# Fitting an antibody to a greasy surface with charged neighbours

A protein surface that mixes hydrocarbon with charge poses a double problem: a binder must cover the nonpolar side chains without stranding polar groups away from water. The target here, a phosphomevalonate dehydratase small subunit-like domain-containing protein from Bacillota, presents such a site on its helices and nearby loops.

Target sequence: MSVYKGRAVVEGAIVEGEALVSSMPFGFFGGVNPGTGVVIDRWHDLFEQNMKGKILVYPEGRGSTVGAAIILELARTGCAPKAIMFNASEIITVTGGVLAKKFYDLDLPMLDRFECDITRVIKTGDVVRVDPAEGTVEILSSK

Starting antibody Fv: VH: QITLKESGPTLVKPTQTLTLTCTFSGFSLATGVYIVSWIRQPPGKALEWLASILNFGVQFYNPSLKSRLTVTKDTSKNQVVLTMTNMDPVDTATYYCARIREVPFEYWGQGTLVTVSS VL: DIQMTQSPSSLSTSVGDRVTITCRASQDIEDNLAWYQQKPGKAPKLLIYDATSLLSGVASRFSGSGSGTDFTFTISSLQPEDVATYFCQQEATVRFTFGQGTKLEIK

Predicted structure:
């Protein structure tokens, strides 16, 4: 049984998808091409991976105010992840998720403060179910 | 190489509508991701954020002034336009446009002083 | 909205002195704080972003510290050209707010 409890900092519907997991902090400005969803930071462990439609998982954010605008652009282009999970959220990323719902009616649920290090218990390629109302993620299958 | 320049009237009567234009050089409003903001500063007082517009027309307004403000952009003219209705002498200030992209407001226009008096 | 409170409102000191200006946010803004220098009749000039990151081309005597709600701006050794008003700005939300400024003068 692989269900982990956290907190929904951005609400949304239940989503299922393939996890894309990093052990490194992530920042949206300079980190992703918002027109494609591809990670463009050459020094990041997700370099050249595509977050579109994935359950994105990383330990913490590194935001600037324009990072919220990058998340809005990902929402507009249809290249956003289905959900984001981190050990610690940050204000800019959360704001981007709230604004994506307000301006594009896109649910981008975000969960933080898991009982464990979420980046160590979920692996890239795992299929997971994120339930924001319960604040949970469940591993449905492992690669 | 990136410059912003505010233009518009320097004297406005109470109740009139102010229209200010910010013209960009060295940077295209048609491409990229950015935030352009209007910020004012009454003489000797703090800066006050008024409004922002993003690259696709998403707009944010200072809640205390929201009913009086409109921000738009014209990418063909490389301009951002602020309209502020029902001007009052307390609105006398220097009005700036500024841009965020990589870092907070790194690029500012020179500012234009708008005086509101009878 | 997030209120930014600066202290002191003005400061007069000597060339070579260490200058310290504080900024307090009404709520936790993490490290999302910028510091600006403004000379009379000029637009603000960005010096520091993300509380501690010095913008390229800004003199190393300027520094910033703090996180959460309490932030400090420091000039390690005041120079004549540093006479200006300094203010902080929170960058945690798209509803930007600014400190009221600190006017710095030389005795």

Binder residues are labelled VH or VL and numbered sequentially along each chain; residues without a chain label belong to the target. Every structure and every shift in binding comes from computation, not experiment. Each round mutates the incumbent, the best design so far.

## 1. VH F56R and VL E30V

With VH F56R and VL E30V, the modelled interaction gets much weaker, and the starting design stays. VH F56 originally lies against E73 and R76, while VL E30 hydrogen-bonds to the backbone of I91 despite sitting near the like-charged E90. The variant cannot be placed reliably on the target, and either mutation could be responsible.

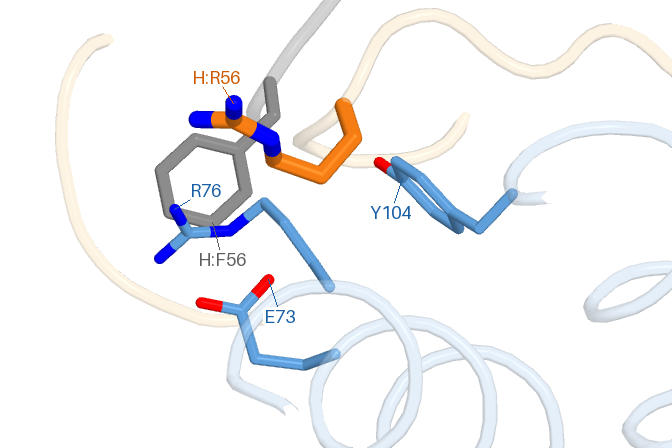
VH F56R beside E73, R76 and Y104, with the old side chain gray, the new one orange and target residues blue. Throughout, dashed lines are the polar contacts of just the one model drawn; the description keeps to bonds found in a majority of the models.

## 2. VH V58M and VL A92W

Pairing VH V58M with VL A92W makes the modelled interaction far weaker, so both are dropped. In the incumbent, VH V58 touches F103 and VL A92 touches I91. No dependable complex emerges for the variant. Tryptophan may be too large for a space that holds a methyl group, though the pair does not isolate it.

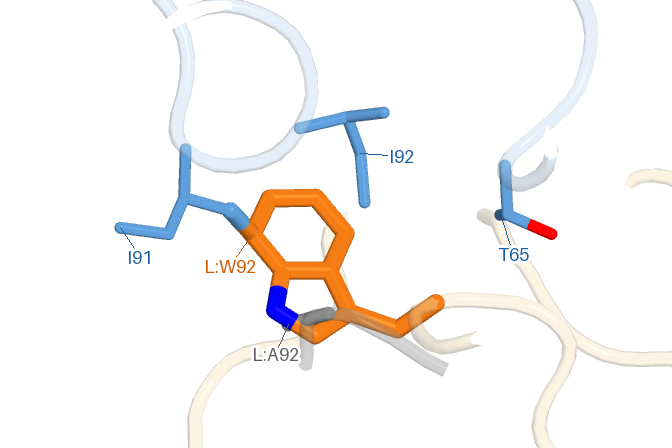
VL A92W near T65, I91 and I92.

## 3. VH V33E and VL E91N

VH V33E and VL E91N together strengthen the modelled interaction and enter the incumbent. In CDR-H1, VH V33 rests on V66, A69 and I70; glutamate keeps I70, reaches F29 and hydrogen-bonds to the backbone of G30. In CDR-L3, VL N91 retains a backbone hydrogen bond to T65 and adds one through its side chain. Nearby, VH I35 takes over V66 from VH I100, and VH F56 gains P34 and I70. Better polar pairing is a plausible cause, but the credit cannot be divided.

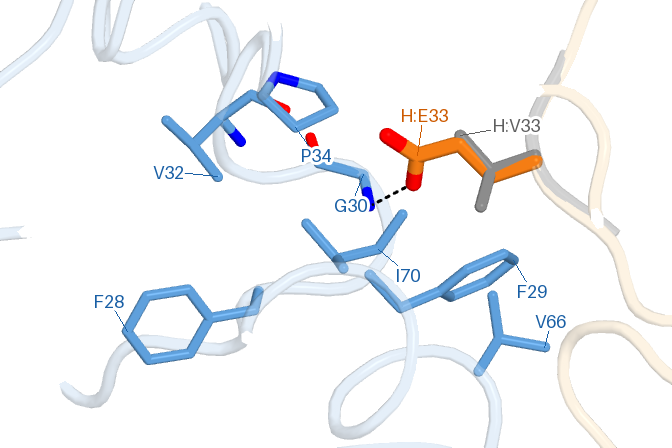
VH V33E near F29, G30, V66 and I70, with the old binder laid onto the new pose.

## 4. VL R95Y

The modelled interaction gets stronger with VL R95Y, which is carried forward. Arginine at this CDR-L3 position holds a positive charge close to K102, whereas tyrosine hydrogen-bonds to that lysine. The gain belongs to this mutation alone and probably comes from exchanging repulsion for a neutral polar partner.

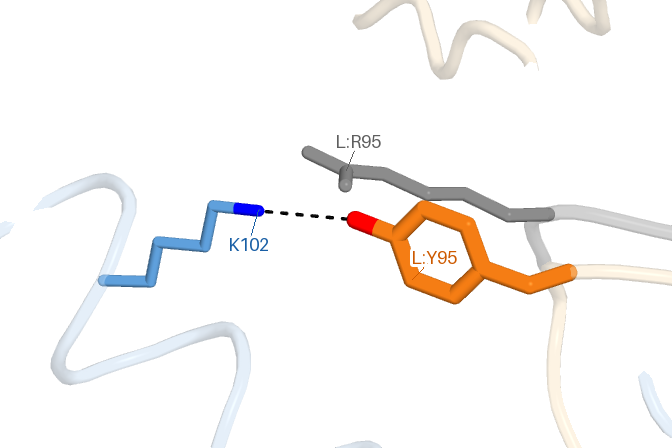
VL R95Y beside K102.

## 5. VH F56M and VH V58Y

VH F56M with VH V58Y gives a much weaker modelled interaction, and the incumbent stands. The tyrosine keeps valine's contacts with L72 and F103 and adds hydrogen bonds to E73 and Y104. The methionine holds E73 but gives up P34 and I70. Lost aromatic packing may outweigh the new bonds, or tyrosine may be costly to bury here.

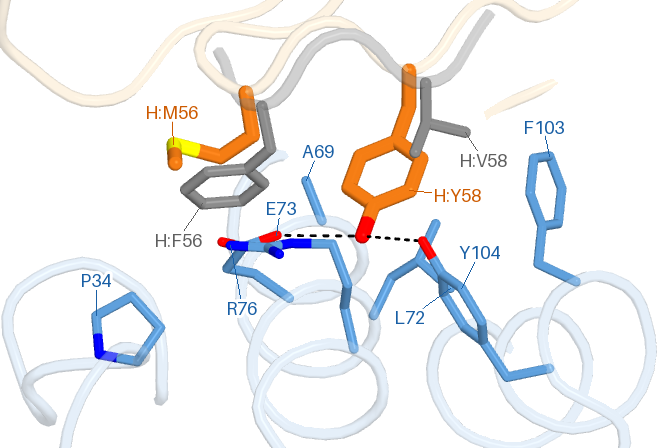
VH V58Y and VH F56M among P34, L72, E73, F103 and Y104.

## 6. VH V58L

On its own, VH V58L leaves the modelled interaction about the same and is not adopted. Leucine preserves this CDR-H2 position's packing against L72 and F103 and extends to Y104. The patch appears to accept a longer aliphatic side chain without rewarding it.

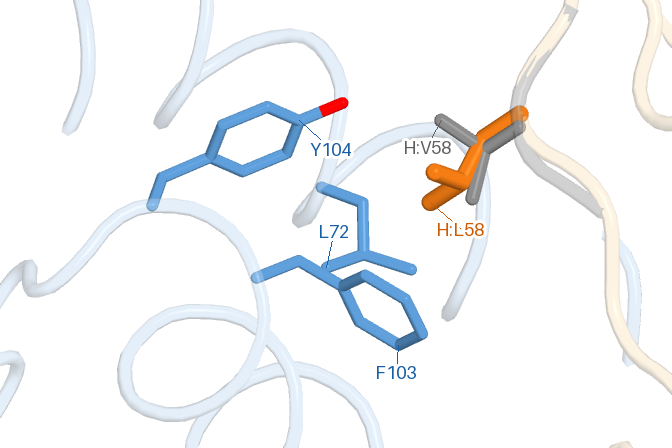
VH V58L with L72, F103 and Y104.

## 7. VH R101M

After VH R101M, the modelled interaction is essentially unchanged, so arginine stays. Either residue at this CDR-H3 position leans on F29 and hydrogen-bonds through its backbone to S64. This suggests that a long, flexible stalk matters more here than the charge at its tip.

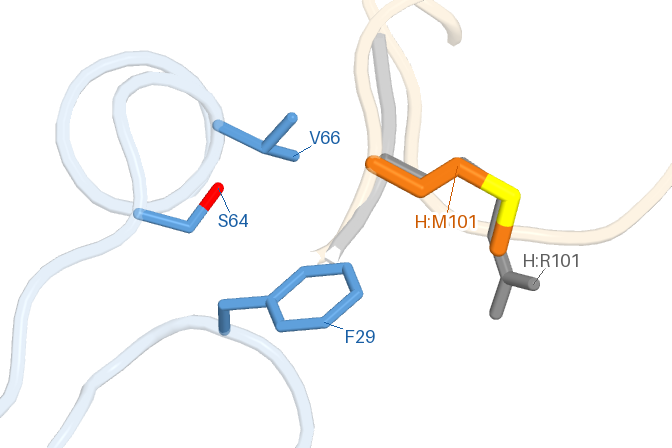
VH R101M near F29, S64 and V66.

## 8. VH E33P, VL E30D and VL N91D

Combining VH E33P, VL E30D and VL N91D greatly weakens the modelled interaction, and none is kept. Proline adds contact with V66 but loses the bond to G30. VL D30, shorter than glutamate, no longer holds E90 or I91, and VL D91 keeps only its backbone bond to T65. Each mutation removes a hydrogen bond, and the losses may add up.

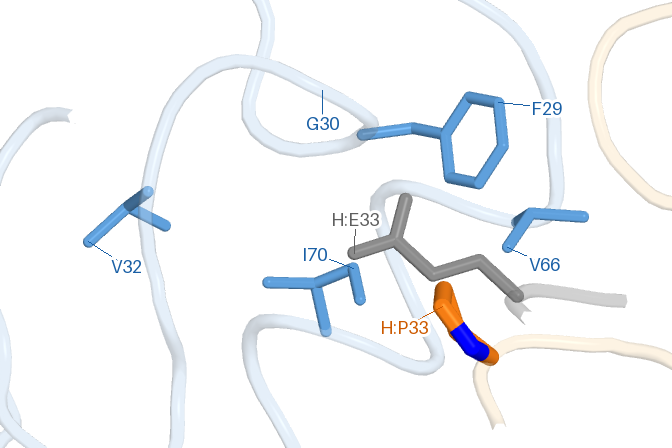
VH E33P near F29, G30, V66 and I70.

## 9. VH R101F and VL N91T

The modelled interaction becomes far weaker with VH R101F and VL N91T, leaving the incumbent in place. Phenylalanine still meets F29, but the backbone bond to S64 goes, and threonine lacks asparagine's side-chain bond to T65. VH V58 also parts from L72 and F103, suggesting a shift that spreads across the interface.

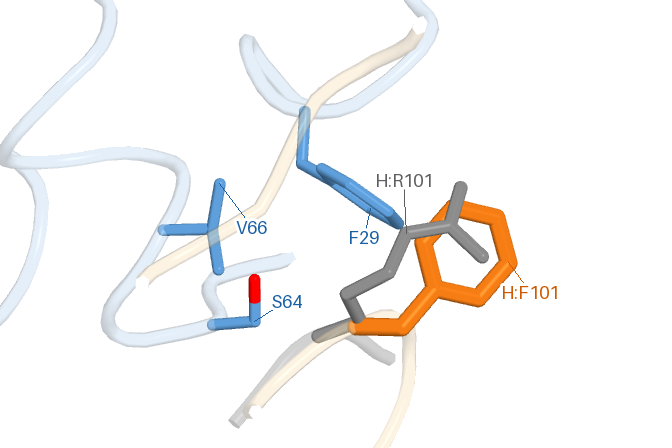
VH R101F near F29, S64 and V66.

## 10. VL E30Y and VL A92W

VL E30Y plus VL A92W leaves the modelled interaction much weaker, and both are discarded. The original residues each touch I91, but the variant has no trustworthy placement from which to read new contacts. Crowding around I91 would fit both this result and round 2.

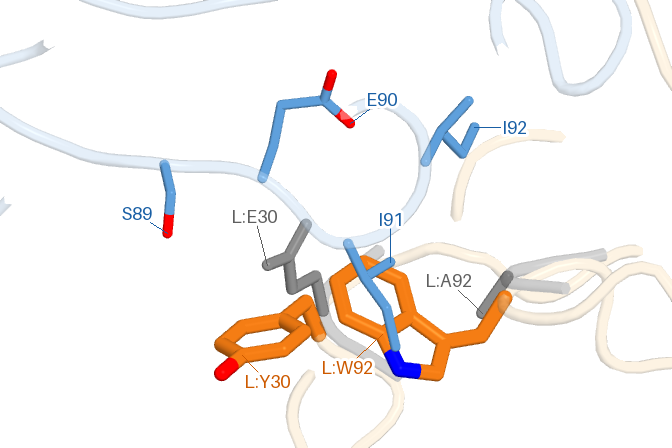
VL E30Y and VL A92W near E90, I91 and I92, with the variant laid onto the earlier design's pose.

## 11. VH N55F, VH V58L and VL V94L

With VH N55F, VH V58L and VL V94L, the modelled interaction gets much stronger, and this variant becomes the incumbent. VH N55 has no lasting contact, whereas phenylalanine covers the helical residues A69, I70 and E73. VH L58 adds Y104, and VL L94 reaches A68 as well as L99. VH F56 trades P34 for L72 and R76, and VH F60 also meets L72.

The wider nonpolar cover apparently outweighs the loss of the hydrogen bonds to G30 and S64. Since VH V58L alone makes no clear difference, the gain probably depends on one or both of its companions.

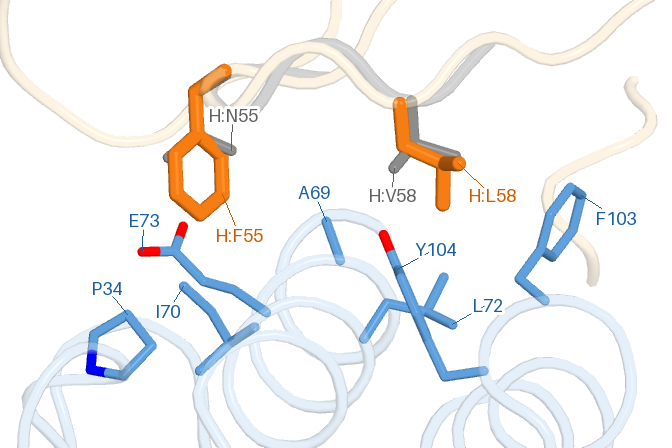
VH V58L and VH N55F among A69, I70, L72, E73, F103 and Y104.

## 12. VH F55L and VL N32L

VH F55L and VL N32L weaken the modelled interaction and are set aside. VL L32 adds I91 to an existing contact with I92, but VH L55 has no stable hold on the target, and VH F56 slips from L72 and R76 back to P34. The bonds to G30 and S64 return, which suggests that they are worth less than the ring's packing on the helix.

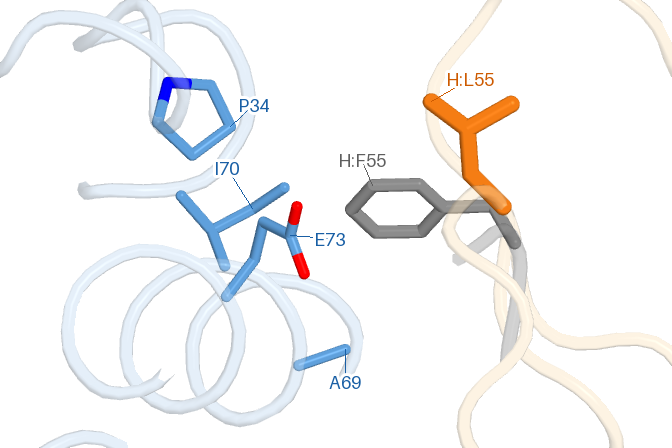
VH F55L near P34, A69, I70 and E73.

## 13. VH E33F, VL D28P and VL A92Y

Introducing VH E33F, VL D28P and VL A92Y makes the modelled interaction far weaker, so the incumbent remains. Beforehand, VH E33 lies on F29 and I70, VL D28 grazes I91, and VL A92 touches I91 while its backbone bonds to T95. The variant's position is too uncertain to explain the result, although an aromatic residue at VL 92 again accompanies a large loss.

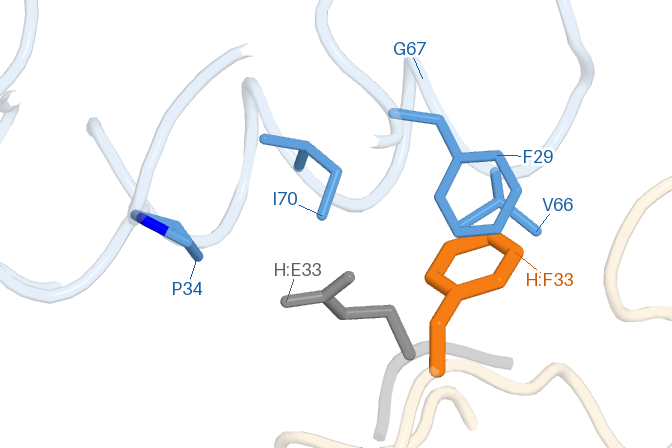
VH E33F near F29, V66 and I70, with the variant laid onto the earlier design's pose.

## 14. VH F56I, VH R101I and VL N91T

VH F56I, VH R101I and VL N91T yield a much weaker modelled interaction and are not retained. VH I56 keeps L72 and E73 but misses R76. VH I101 still touches F29, though VH E33 no longer does. Threonine again forfeits the side-chain bond to T65, a possible cause shared with round 9.

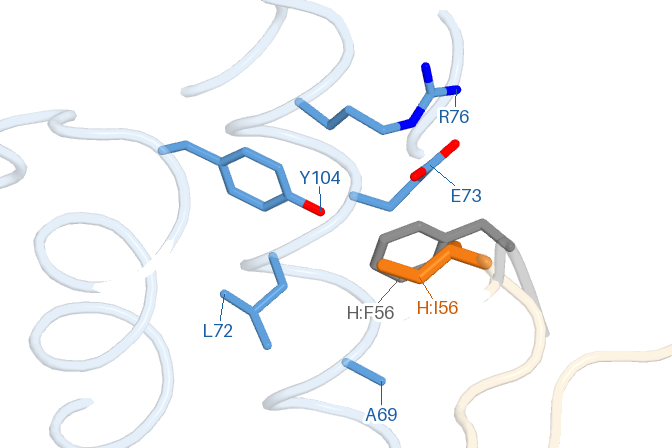
VH F56I beside L72, E73 and R76.

## 15. VH F55H, VH F60Y and VH I100L

Under VH F55H, VH F60Y and VH I100L, the modelled interaction holds roughly level, and the incumbent is kept. Histidine gives up A69 and I70 but hydrogen-bonds to E73. VH Y60 keeps F103 while losing L72 and L99, and VH L100 settles against T65, which isoleucine only brushes. The gains may offset the lost packing.

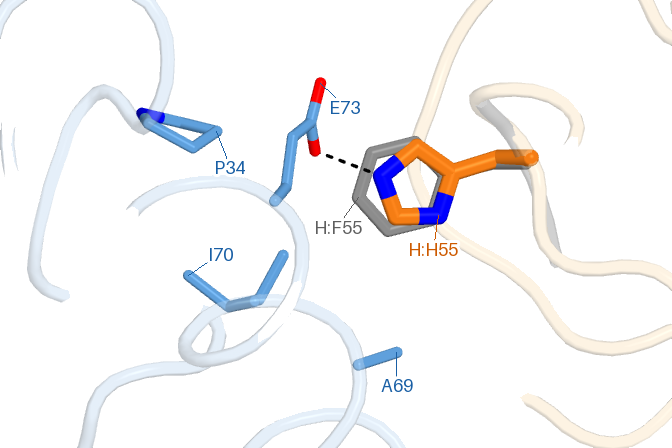
VH F55H near A69, I70 and E73.

## 16. VH F55W, VL E30H and VL T93Y

With VH F55W, VL E30H and VL T93Y, the modelled interaction gets weaker, and the incumbent stands. Tryptophan adds V66 and a hydrogen bond to E73, and VL Y93 lies against I91 and T95, where threonine only skims T95. VL H30, however, loses the bond to the I91 backbone. That loss may outweigh the added contacts, but no mutation is isolated.

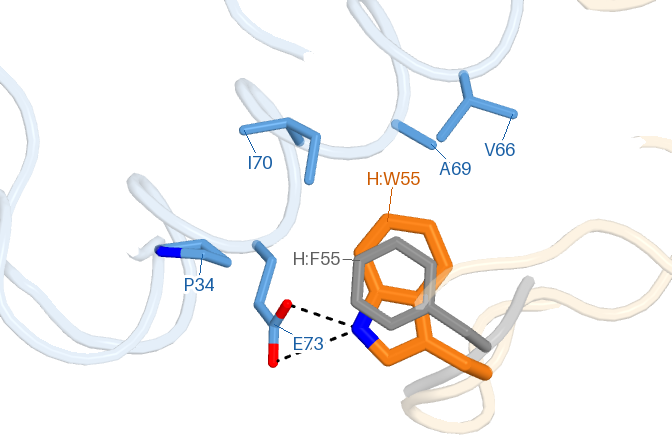
VH F55W near V66, A69, I70 and E73.

## What the target asks of a binder

The best design is that of round 11, with a modelled interaction much stronger than the start's. It carries VH V33E, N55F and V58L, and VL E91N, V94L and R95Y.

Final sequence: VH: QITLKESGPTLVKPTQTLTLTCTFSGFSLATGEYIVSWIRQPPGKALEWLASILFFGLQFYNPSLKSRLTVTKDTSKNQVVLTMTNMDPVDTATYYCARIREVPFEYWGQGTLVTVSS VL: DIQMTQSPSSLSTSVGDRVTITCRASQDIEDNLAWYQQKPGKAPKLLIYDATSLLSGVASRFSGSGSGTDFTFTISSLQPEDVATYFCQQNATLYFTFGQGTKLEIK

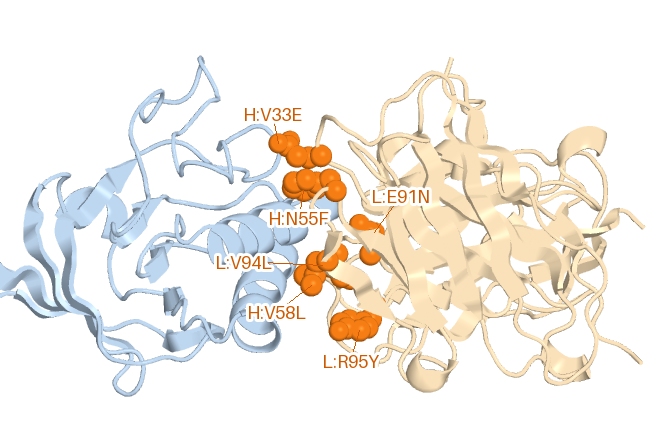
The final complex, with the target pale blue, the binder pale orange and side chains that differ from the start as orange spheres.

The predictions favor broad nonpolar cover of the helices. Phenylalanines at VH 55, 56 and 60 span A69, I70, L72, E73, R76, L99 and F103, flanked by aliphatic residues at VH 58 and VL 94. Histidine may also serve at VH 55. Against F29, they favor glutamate at VH 33 and accept arginine or methionine at VH 101.

On VL, the favored polar partners are tyrosine at 95 for K102, asparagine at 91 for T65 and glutamate at 30 for the I91 backbone. Of these, only the tyrosine is tested alone.

The predictions argue against a positive charge beside K102 and, on the evidence of combined mutations, against bulk at VL 92 or removing the ring at VH 56. Extra contacts alone do not assure a stronger modelled interaction when existing ones are given up.